The starting design is a helical minibinder of 81 residues, directed at a nucleotidyl transferase of the AbiEii/AbiGii toxin family from a Kiritimatiellia bacterium.

Target sequence: MTWENSKAITPLKRDFLKAFFSREKRFFLTGGSALGLFYLQHRYSYDLDLFSVEHLDWLELDGVMRLCARDSNADLELLRDAPTFRRYHLTTADHTEIIDIVFDVSPQIDQEKRLFGDVRVDTLHEIMLNKITTLISRCELKDIVDLYFLEQEGFQIEACFEDAQQKDGGLDPGMISLLLNSVAIVELPDYLIKPLTLEALRTYVDDLKRRMVLMAYPDETRDTP

Starting binder sequence: HDIEEKFEELMKKLKEILKKLRRELKELAEKGNEDSEEFKILFDEFQKALKLLYAVKKLYKKYKEEYGDDDDDDFKKEFRN

Computed backbone of the complex, before any changes:
């Protein structure tokens, strides 16, 4: 079983990823699609997040993107343009994908990325760290779902927290506990592949709140009897 | 200067309260009492104190922006997610 046979794959995603990584060795796939297609197969994800730590030239990258669109028989539209970030819309008759290109990205804890054929993918560990940082940066249900399934794989937020703080110095467990109060869990999201009940998700969010509170404001001066 | 000292003293007191509440919550958790009424009461008190601390921090930041010197133009811009 390969990523090409995942329930979340589309012909457009497959063709684009193959075309892109045949031409670019400086990028790696990360985020929800990396997690869902290559590791957990737990949900659908609609964005392809392509990251590089290197400083790059948009002129060269535009050429690569046009060739990838041609090879995918797709129309390419630039939706957002910033100095180190671009969002593209890639469209065929049957499929639409969002492609996010980011360079000069934050420090990476894991320098060596994984290869699945020619596709360079972030490590599962680094994806875990990034998902922890989303608790402060955006605190959205889909990221919490990702953390649930990552912890089912044996990761523990507490054990990863210090490394995640190296990636985002603003990571504050007290603030996260408050932000979690605002997450509404009214119905199951429609992107799930693996089973998850509404009660299990609500219980997990309550568990996260308690765990964040227990990490906040430790009294390090009183630990030794 | 008097107002700044009052903000800083209040934040210090709130941080000490939070540390004490967190210690008590941790002790209850280690005893397996996370579902107890005592834990629920202390958890609520912790979150109330934390909301107050962040409210005070926000007001202090606003006060400093109104009366502080803002001559630092060499900040780094970050354009990545």
């Amino acid at each position: 079983m390969t990523w090409e046979n995942s329930k979340a794959i589309t012909p457009l995603k497959r063709d684009f990823l193959k075309a892109f990584f045949s031409r670019e060795k400086r990028f790696f796939l990360t985020g929800g699609s990396a997690l869902g297609l290559f590791y957990l197969q737990h949900r659908y994800s609609y964005d392809l997040d392509l990251f590089s730590v290197e400083h790059l030239d948009w002129l060269e990258l535009d050429g690569v993107m046009r060739l990838c669109a041609r090879d995918s028989n797709a129309d390419l539209e630039l939706l957002r343009d910033a100095p180190t970030f671009r969002r593209y819309h890639l469209t065929t008759a049957d499929h639409t994908e969002i492609i996010d290109i980011v360079f000069d990205v934050s420090p990476q804890i894991d320098q060596e990325k994984r290869l699945f054929g020619d596709v360079r993918v972030d490590t599962l560990h680094e994806i875990m760290l990034n998902k922890i940082t989303t608790l402060i940066s955006r605190c959205e249900l889909k990221d919490i779902v990702d953390l649930y399934f990552l912890e089912q794989e044996g990761f523990q937020i507490e054990a990863c927290f210090e490394d995640a703080q190296q990636k985002d110095g603003g990571l504050d467990p007290g603030m996260i506990s408050l932000l979690l109060n605002s997450v509404a869990i009214v119905e199951l999201p429609d992107y799930l592949i693996k089973p998850l009940t509404l009660e299990a998700l609500r219980t997990y969010v309550d568990d996260l709140k308690r765990r964040m509170v227990l990490m906040a404001y430790p009294d390090e001066t009183r630990d030794t009897p | 200067h008097d107002i700044e000292e009052k903000f800083e003293e209040l934040m210090k007191k709130l941080k000490e309260i939070l540390k004490k509440l967190r210690r008590e919550l941790k002790e209850l958790a280690e005893k397996g009492n996370e579902d107890s009424e005592e834990f629920k009461i202390l958890f609520d008190e912790f979150q109330k104190a934390l909301k107050l601390l962040y409210a005070v921090k926000k007001l202090y930041k606003k006060y400093k922006e109104e009366y502080g010197d803002d001559d630092d133009d060499d900040f780094k811009k970050e354009f990545r997610n």

All structures and binding outcomes here are computational estimates, with no measurement behind them.

Two binder helices form the interface. On helix 1, L18 and K19 rest against target Y217, R22 hydrogen bonds to the backbone of target L214, and R23 lies near the like-charged target R222. On helix 2, F39, F43 and F46 cover target K209, R210 and V213. Further along, Q47, L50 and Y54 gather around target L178, with Q47 hydrogen bonding to target N181. This design is the first baseline, meaning the best design so far, from which each variant is made and against which it is judged.

The first variant carries L18F in helix 1, which is predicted to impair binding severely. The leucine lies against target Y217, whereas the phenylalanine variant has no reliable placement on the target. A rigid, larger ring may not fit beside that tyrosine.

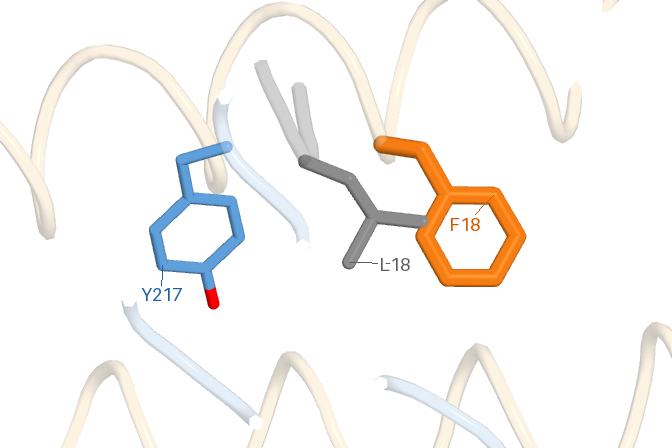
L18F beside target Y217, with the old side chain in gray, the new one in orange and target residues in blue. Here and below, any dashes link polar atoms that lie close in one sampled model; the description keeps to bonds found in a majority of the models.

Pairing Y54F in helix 2 with R80N in helix 3 is predicted to impair binding. Phenylalanine lacks the hydroxyl that lets Y54 hydrogen bond to target D172 and the M175 backbone, while R80 has no consistent contact to lose. Removing those bonds without compensation could be the cost, but the new pose is uncertain and neither mutation is tested alone.

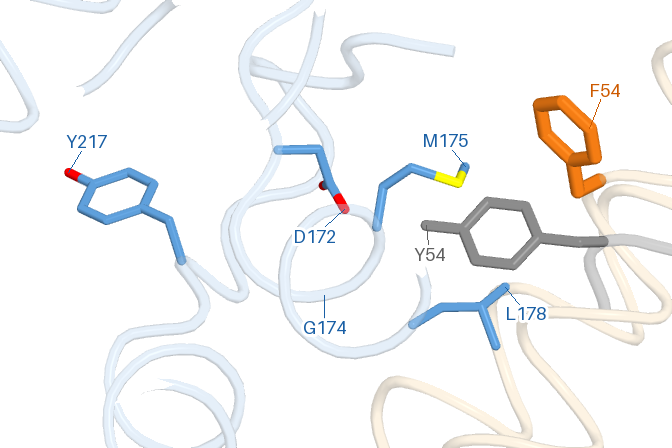
Y54F with target D172, G174, M175, L178 and Y217.

Y54F returns alongside L50N, also in helix 2, and the pair is predicted to improve binding. L50 only packs against target G174, L178 and Y217. Asparagine still touches the latter two and adds hydrogen bonds to target S177, Y217 and the G174 backbone. F54 gives up the tyrosine's hydrogen bonds and lies across target G174, M175 and L178. Elsewhere, binder F46 and L53 gain contact with target Y217, while Q47 loses its hold on target L178 and N181. The asparagine's polar network plausibly outweighs these losses. Both mutations enter the baseline.

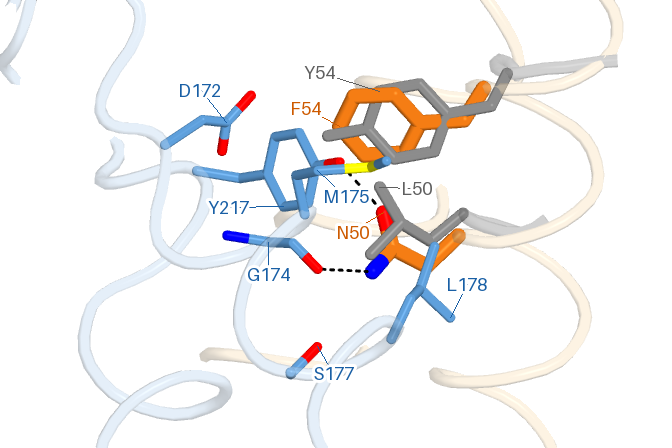
L50N and Y54F among target D172, G174, M175, S177, L178 and Y217.

Combining K19R, R22L and R23E in helix 1 with N50S sharply impairs predicted binding. In the baseline, R22 hydrogen bonds to the backbone of target L214 and A216, and R23 forms a salt bridge with target D219. A leucine side chain cannot make those bonds, glutamate would repel the aspartate, and serine may be too short to replace N50. With no dependable pose, the effects of the mutations, K19R included, cannot be separated.

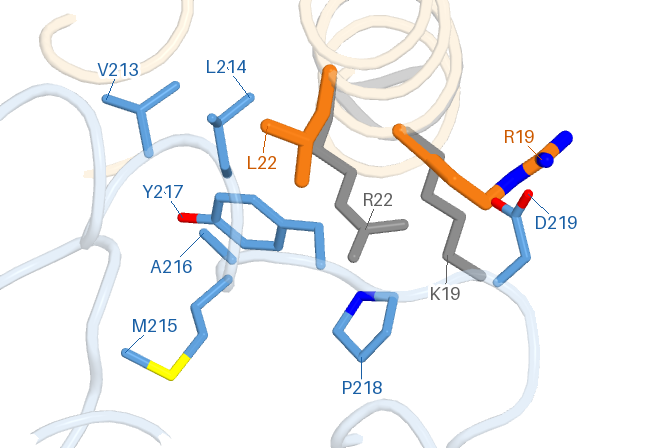
R22L and K19R overlaid on the baseline pose, along target V213 to D219.

R22W alone is also predicted to impair binding greatly. Tryptophan replaces a flexible hydrogen-bond donor with a bulky ring, and the binder no longer settles convincingly on the target. This suggests that arginine's reach to the backbone of target L214 and A216 matters.

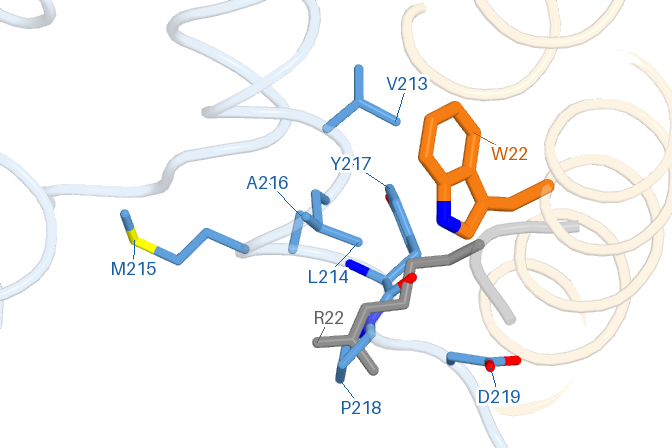
R22W next to the target stretch from V213 to D219.

With F54L in helix 2, predicted binding is heavily impaired. The baseline ring spans target G174, M175 and L178, while the leucine variant yields no trustworthy pose. Both residues are hydrophobic, so this patch probably needs the breadth of a flat ring.

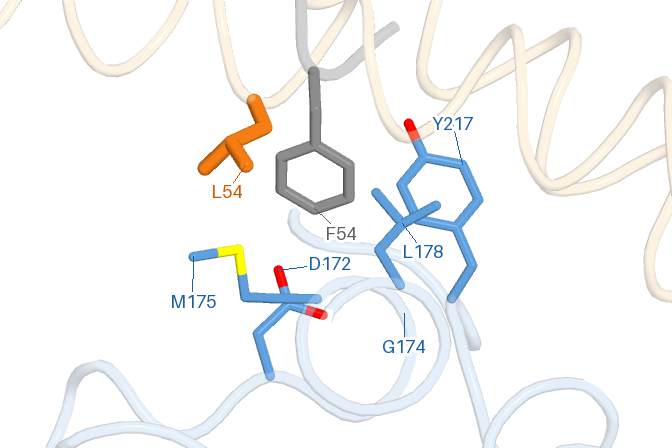
F54L facing target D172, G174, M175, L178 and Y217.

The next variant joins K26F in helix 1 to F46T in helix 2 and is expected to impair binding badly. K26 only grazes target L214, but F46 sits against target V213 and Y217. A small threonine could leave a gap there, although the pose is unresolved and the new ring at 26 may also contribute.

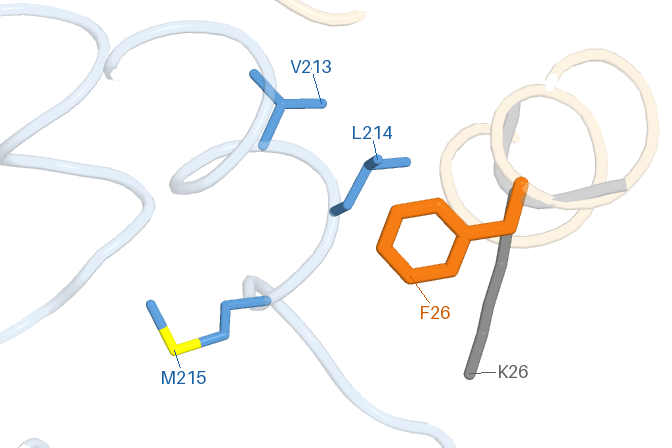
K26F overlaid on the baseline pose, near target V213, L214 and M215.

K19W with F46Y is likewise predicted to impair binding by a wide margin. Both original residues touch target Y217, and both replacements add bulk. Crowding around that tyrosine, or burying a hydroxyl near target V213, is a possible cause, but there is no reliable pose to confirm either.

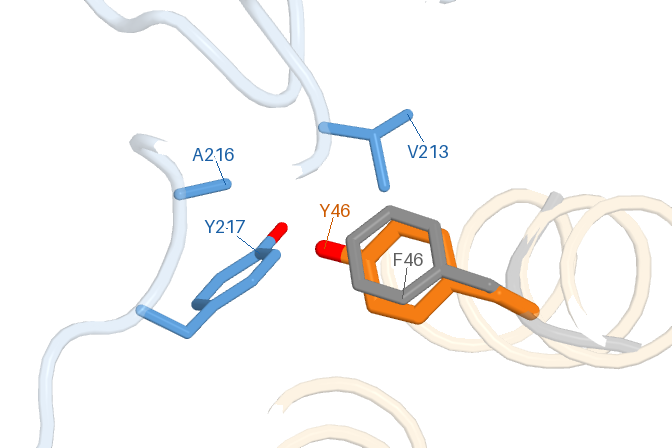
F46Y overlaid on the baseline pose, with target V213, A216 and Y217.

Introducing R22L, F43R, F46Y and Q47Y together strongly impairs modelled binding. Besides removing R22's bonds to the target backbone, the variant puts a positive charge where F43 lies against target K209, R210 and V213. Repulsion from the lysine and arginine is plausible, though the placement is uncertain and the two new tyrosines could share the blame.

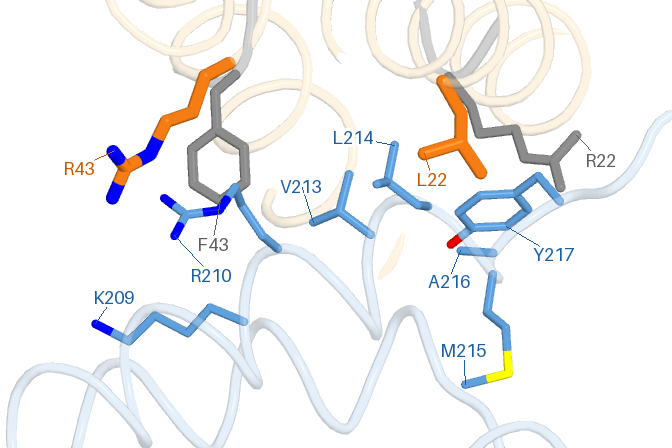
R22L and F43R overlaid on the baseline pose, with target K209, R210 and V213 to Y217.

A variant bearing R23I, F43I, N50P and F54Y is predicted to impair binding drastically. It removes the charge that pairs with target D219, the ring beside target V213 and the asparagine's hydrogen-bonding amide. Proline may also distort helix 2. No credible pose emerges, and the restored tyrosine cannot be judged amid so much change.

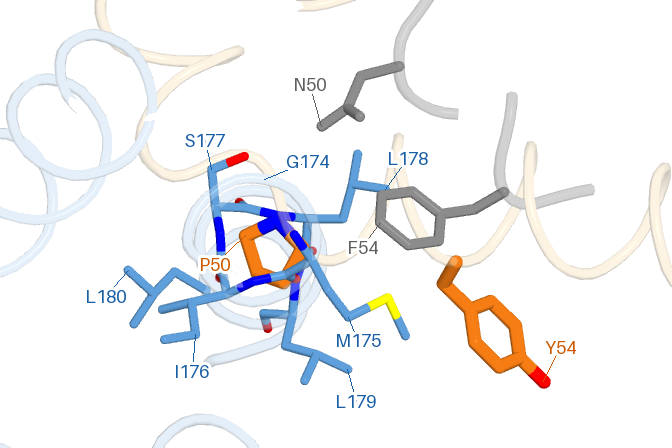
F54Y and N50P overlaid on the baseline pose, along target G174 to L180.

The single mutation K51A in helix 2 is predicted to improve binding. Lysine and alanine both merely brush target L178, so the direct contacts do not explain the gain. Nearby, binder Q47 acquires a hydrogen bond to target S177, and alanine's preference for helices might help too. A51 joins the baseline.

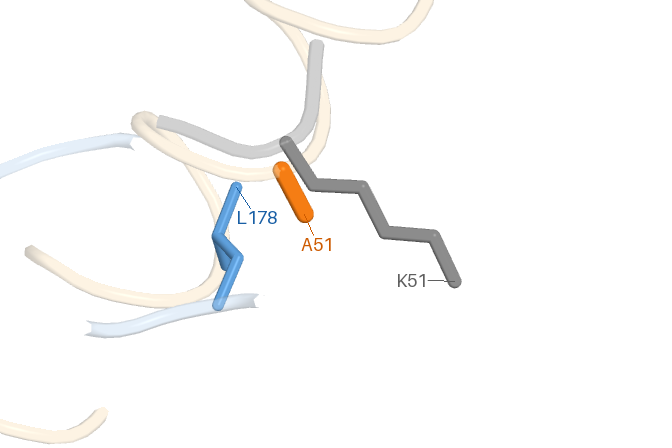
K51A beside target L178.

K19R, now on its own, improves predicted binding further. Arginine keeps the lysine's contact with target Y217 and adds a hydrogen bond to the backbone of target P218 and a salt bridge with target E220. Its broad, charged tip appears well suited to this acidic loop. R19 is carried forward, showing that a useful mutation can be hidden inside an unfavorable combination.

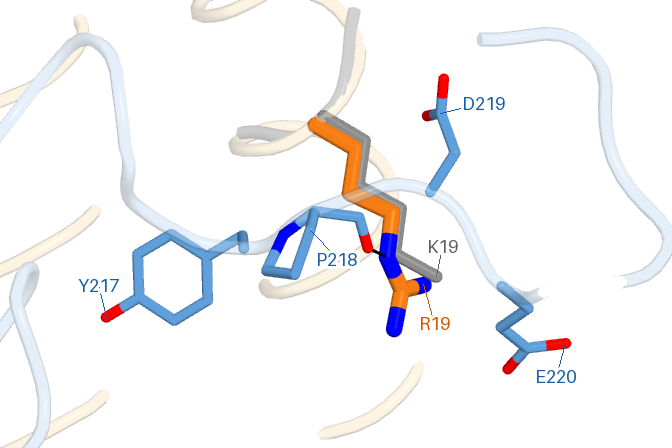
K19R with target Y217, P218, D219 and E220.

A29D in helix 1 with Q47L in helix 2 leaves predicted binding essentially unchanged. Where alanine hardly reaches target L214, aspartate packs against it and forms a salt bridge with target R210. However, L47 gives up the hydrogen bond to target S177 and only skims target N181 and V213, while binder N50 loses packing against target G174. Gains and losses seem to cancel, and the baseline stays as it is.

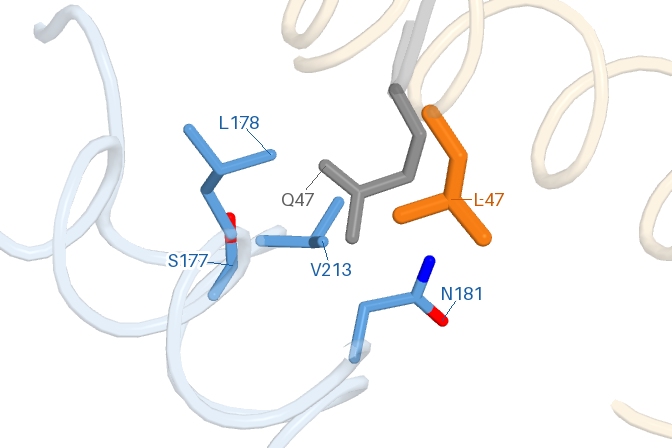
Q47L near target S177, L178, N181 and V213.

When A29D and Q47L are accompanied by L53Y and K61E in helix 2, the set is predicted to improve binding. The first two make much the same trade as before, which points to the added pair as the difference. Y53 lies against target Y217, as the leucine does, and position 61 has no lasting target contact as either lysine or glutamate. Ring-against-ring packing or a shift in overall charge could help, but the contacts do not settle which. All four mutations are kept.

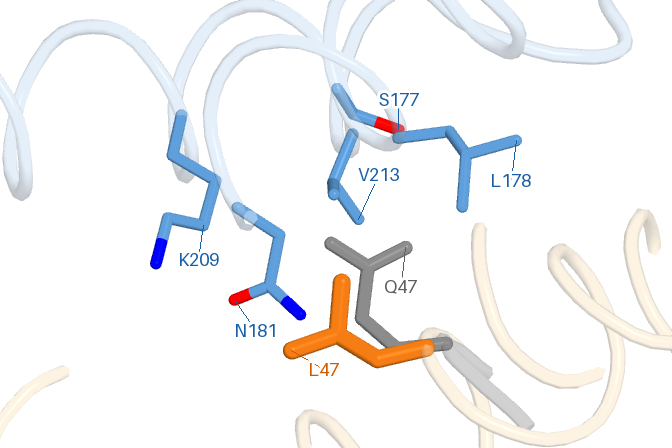
Q47L with target S177, L178, N181, K209 and V213.

Adding K12E in helix 1 together with F46W, A51R and F54Y in helix 2 is predicted to impair binding severely. In the baseline, K12 has no regular contact with the target, F46 rests on target V213 and Y217, A51 just reaches target L178, and F54 covers target G174, M175 and L178. All three helix 2 replacements are larger and may crowd this face, but the variant has no convincing pose and no single mutation can be blamed. The baseline is retained.

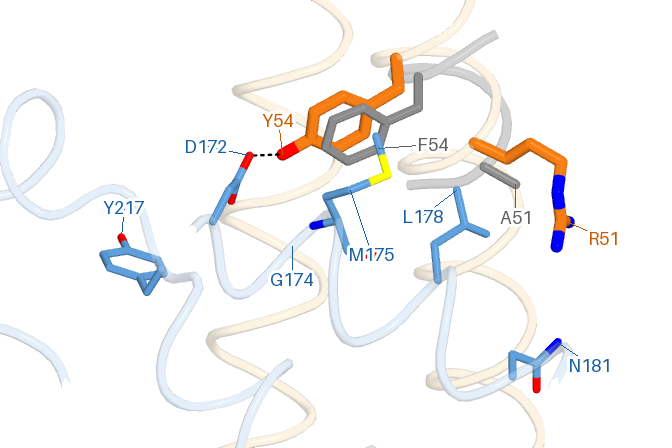
F54Y and A51R with target D172, G174, M175, L178, N181 and Y217.

That retained baseline is the best design overall and is predicted to bind far better than the start. It carries K19R, A29D, Q47L, L50N, K51A, L53Y, Y54F and K61E.

Final binder sequence: HDIEEKFEELMKKLKEILRKLRRELKELDEKGNEDSEEFKILFDEFLKANALYFAVKKLYEKYKEEYGDDDDDDFKKEFRN

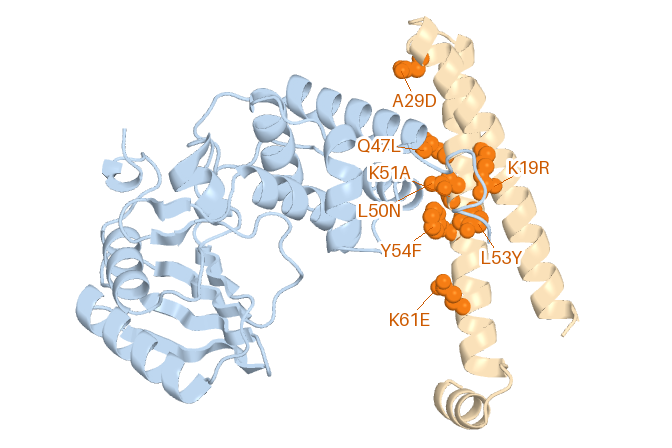
The final complex, with the target in pale blue, the binder in pale orange and side chains that differ from the start as orange spheres.

For this target, the predictions favor a binder that surrounds Y217, here using binder K15, L18, R19, F46, N50 and Y53. Along helix 2, they favor phenylalanines at 43 and 46 against target V213 and another at 54 across target G174, M175 and L178. Between these rings, asparagine at 50 supplies hydrogen bonds, and alanine is preferred to lysine at 51. On helix 1, arginines at 19, 22 and 23 suit the backbone and acidic side chains of the target loop. Aspartate at 29 complements target R210, though its benefit is never isolated.

The predictions argue most directly against phenylalanine at binder position 18, tryptophan at 22 and leucine at 54. Less certainly, since the evidence comes from combined mutations, they discourage replacing F43 or F46, removing the positive charges that face the target loop, or giving up the asparagine at 50.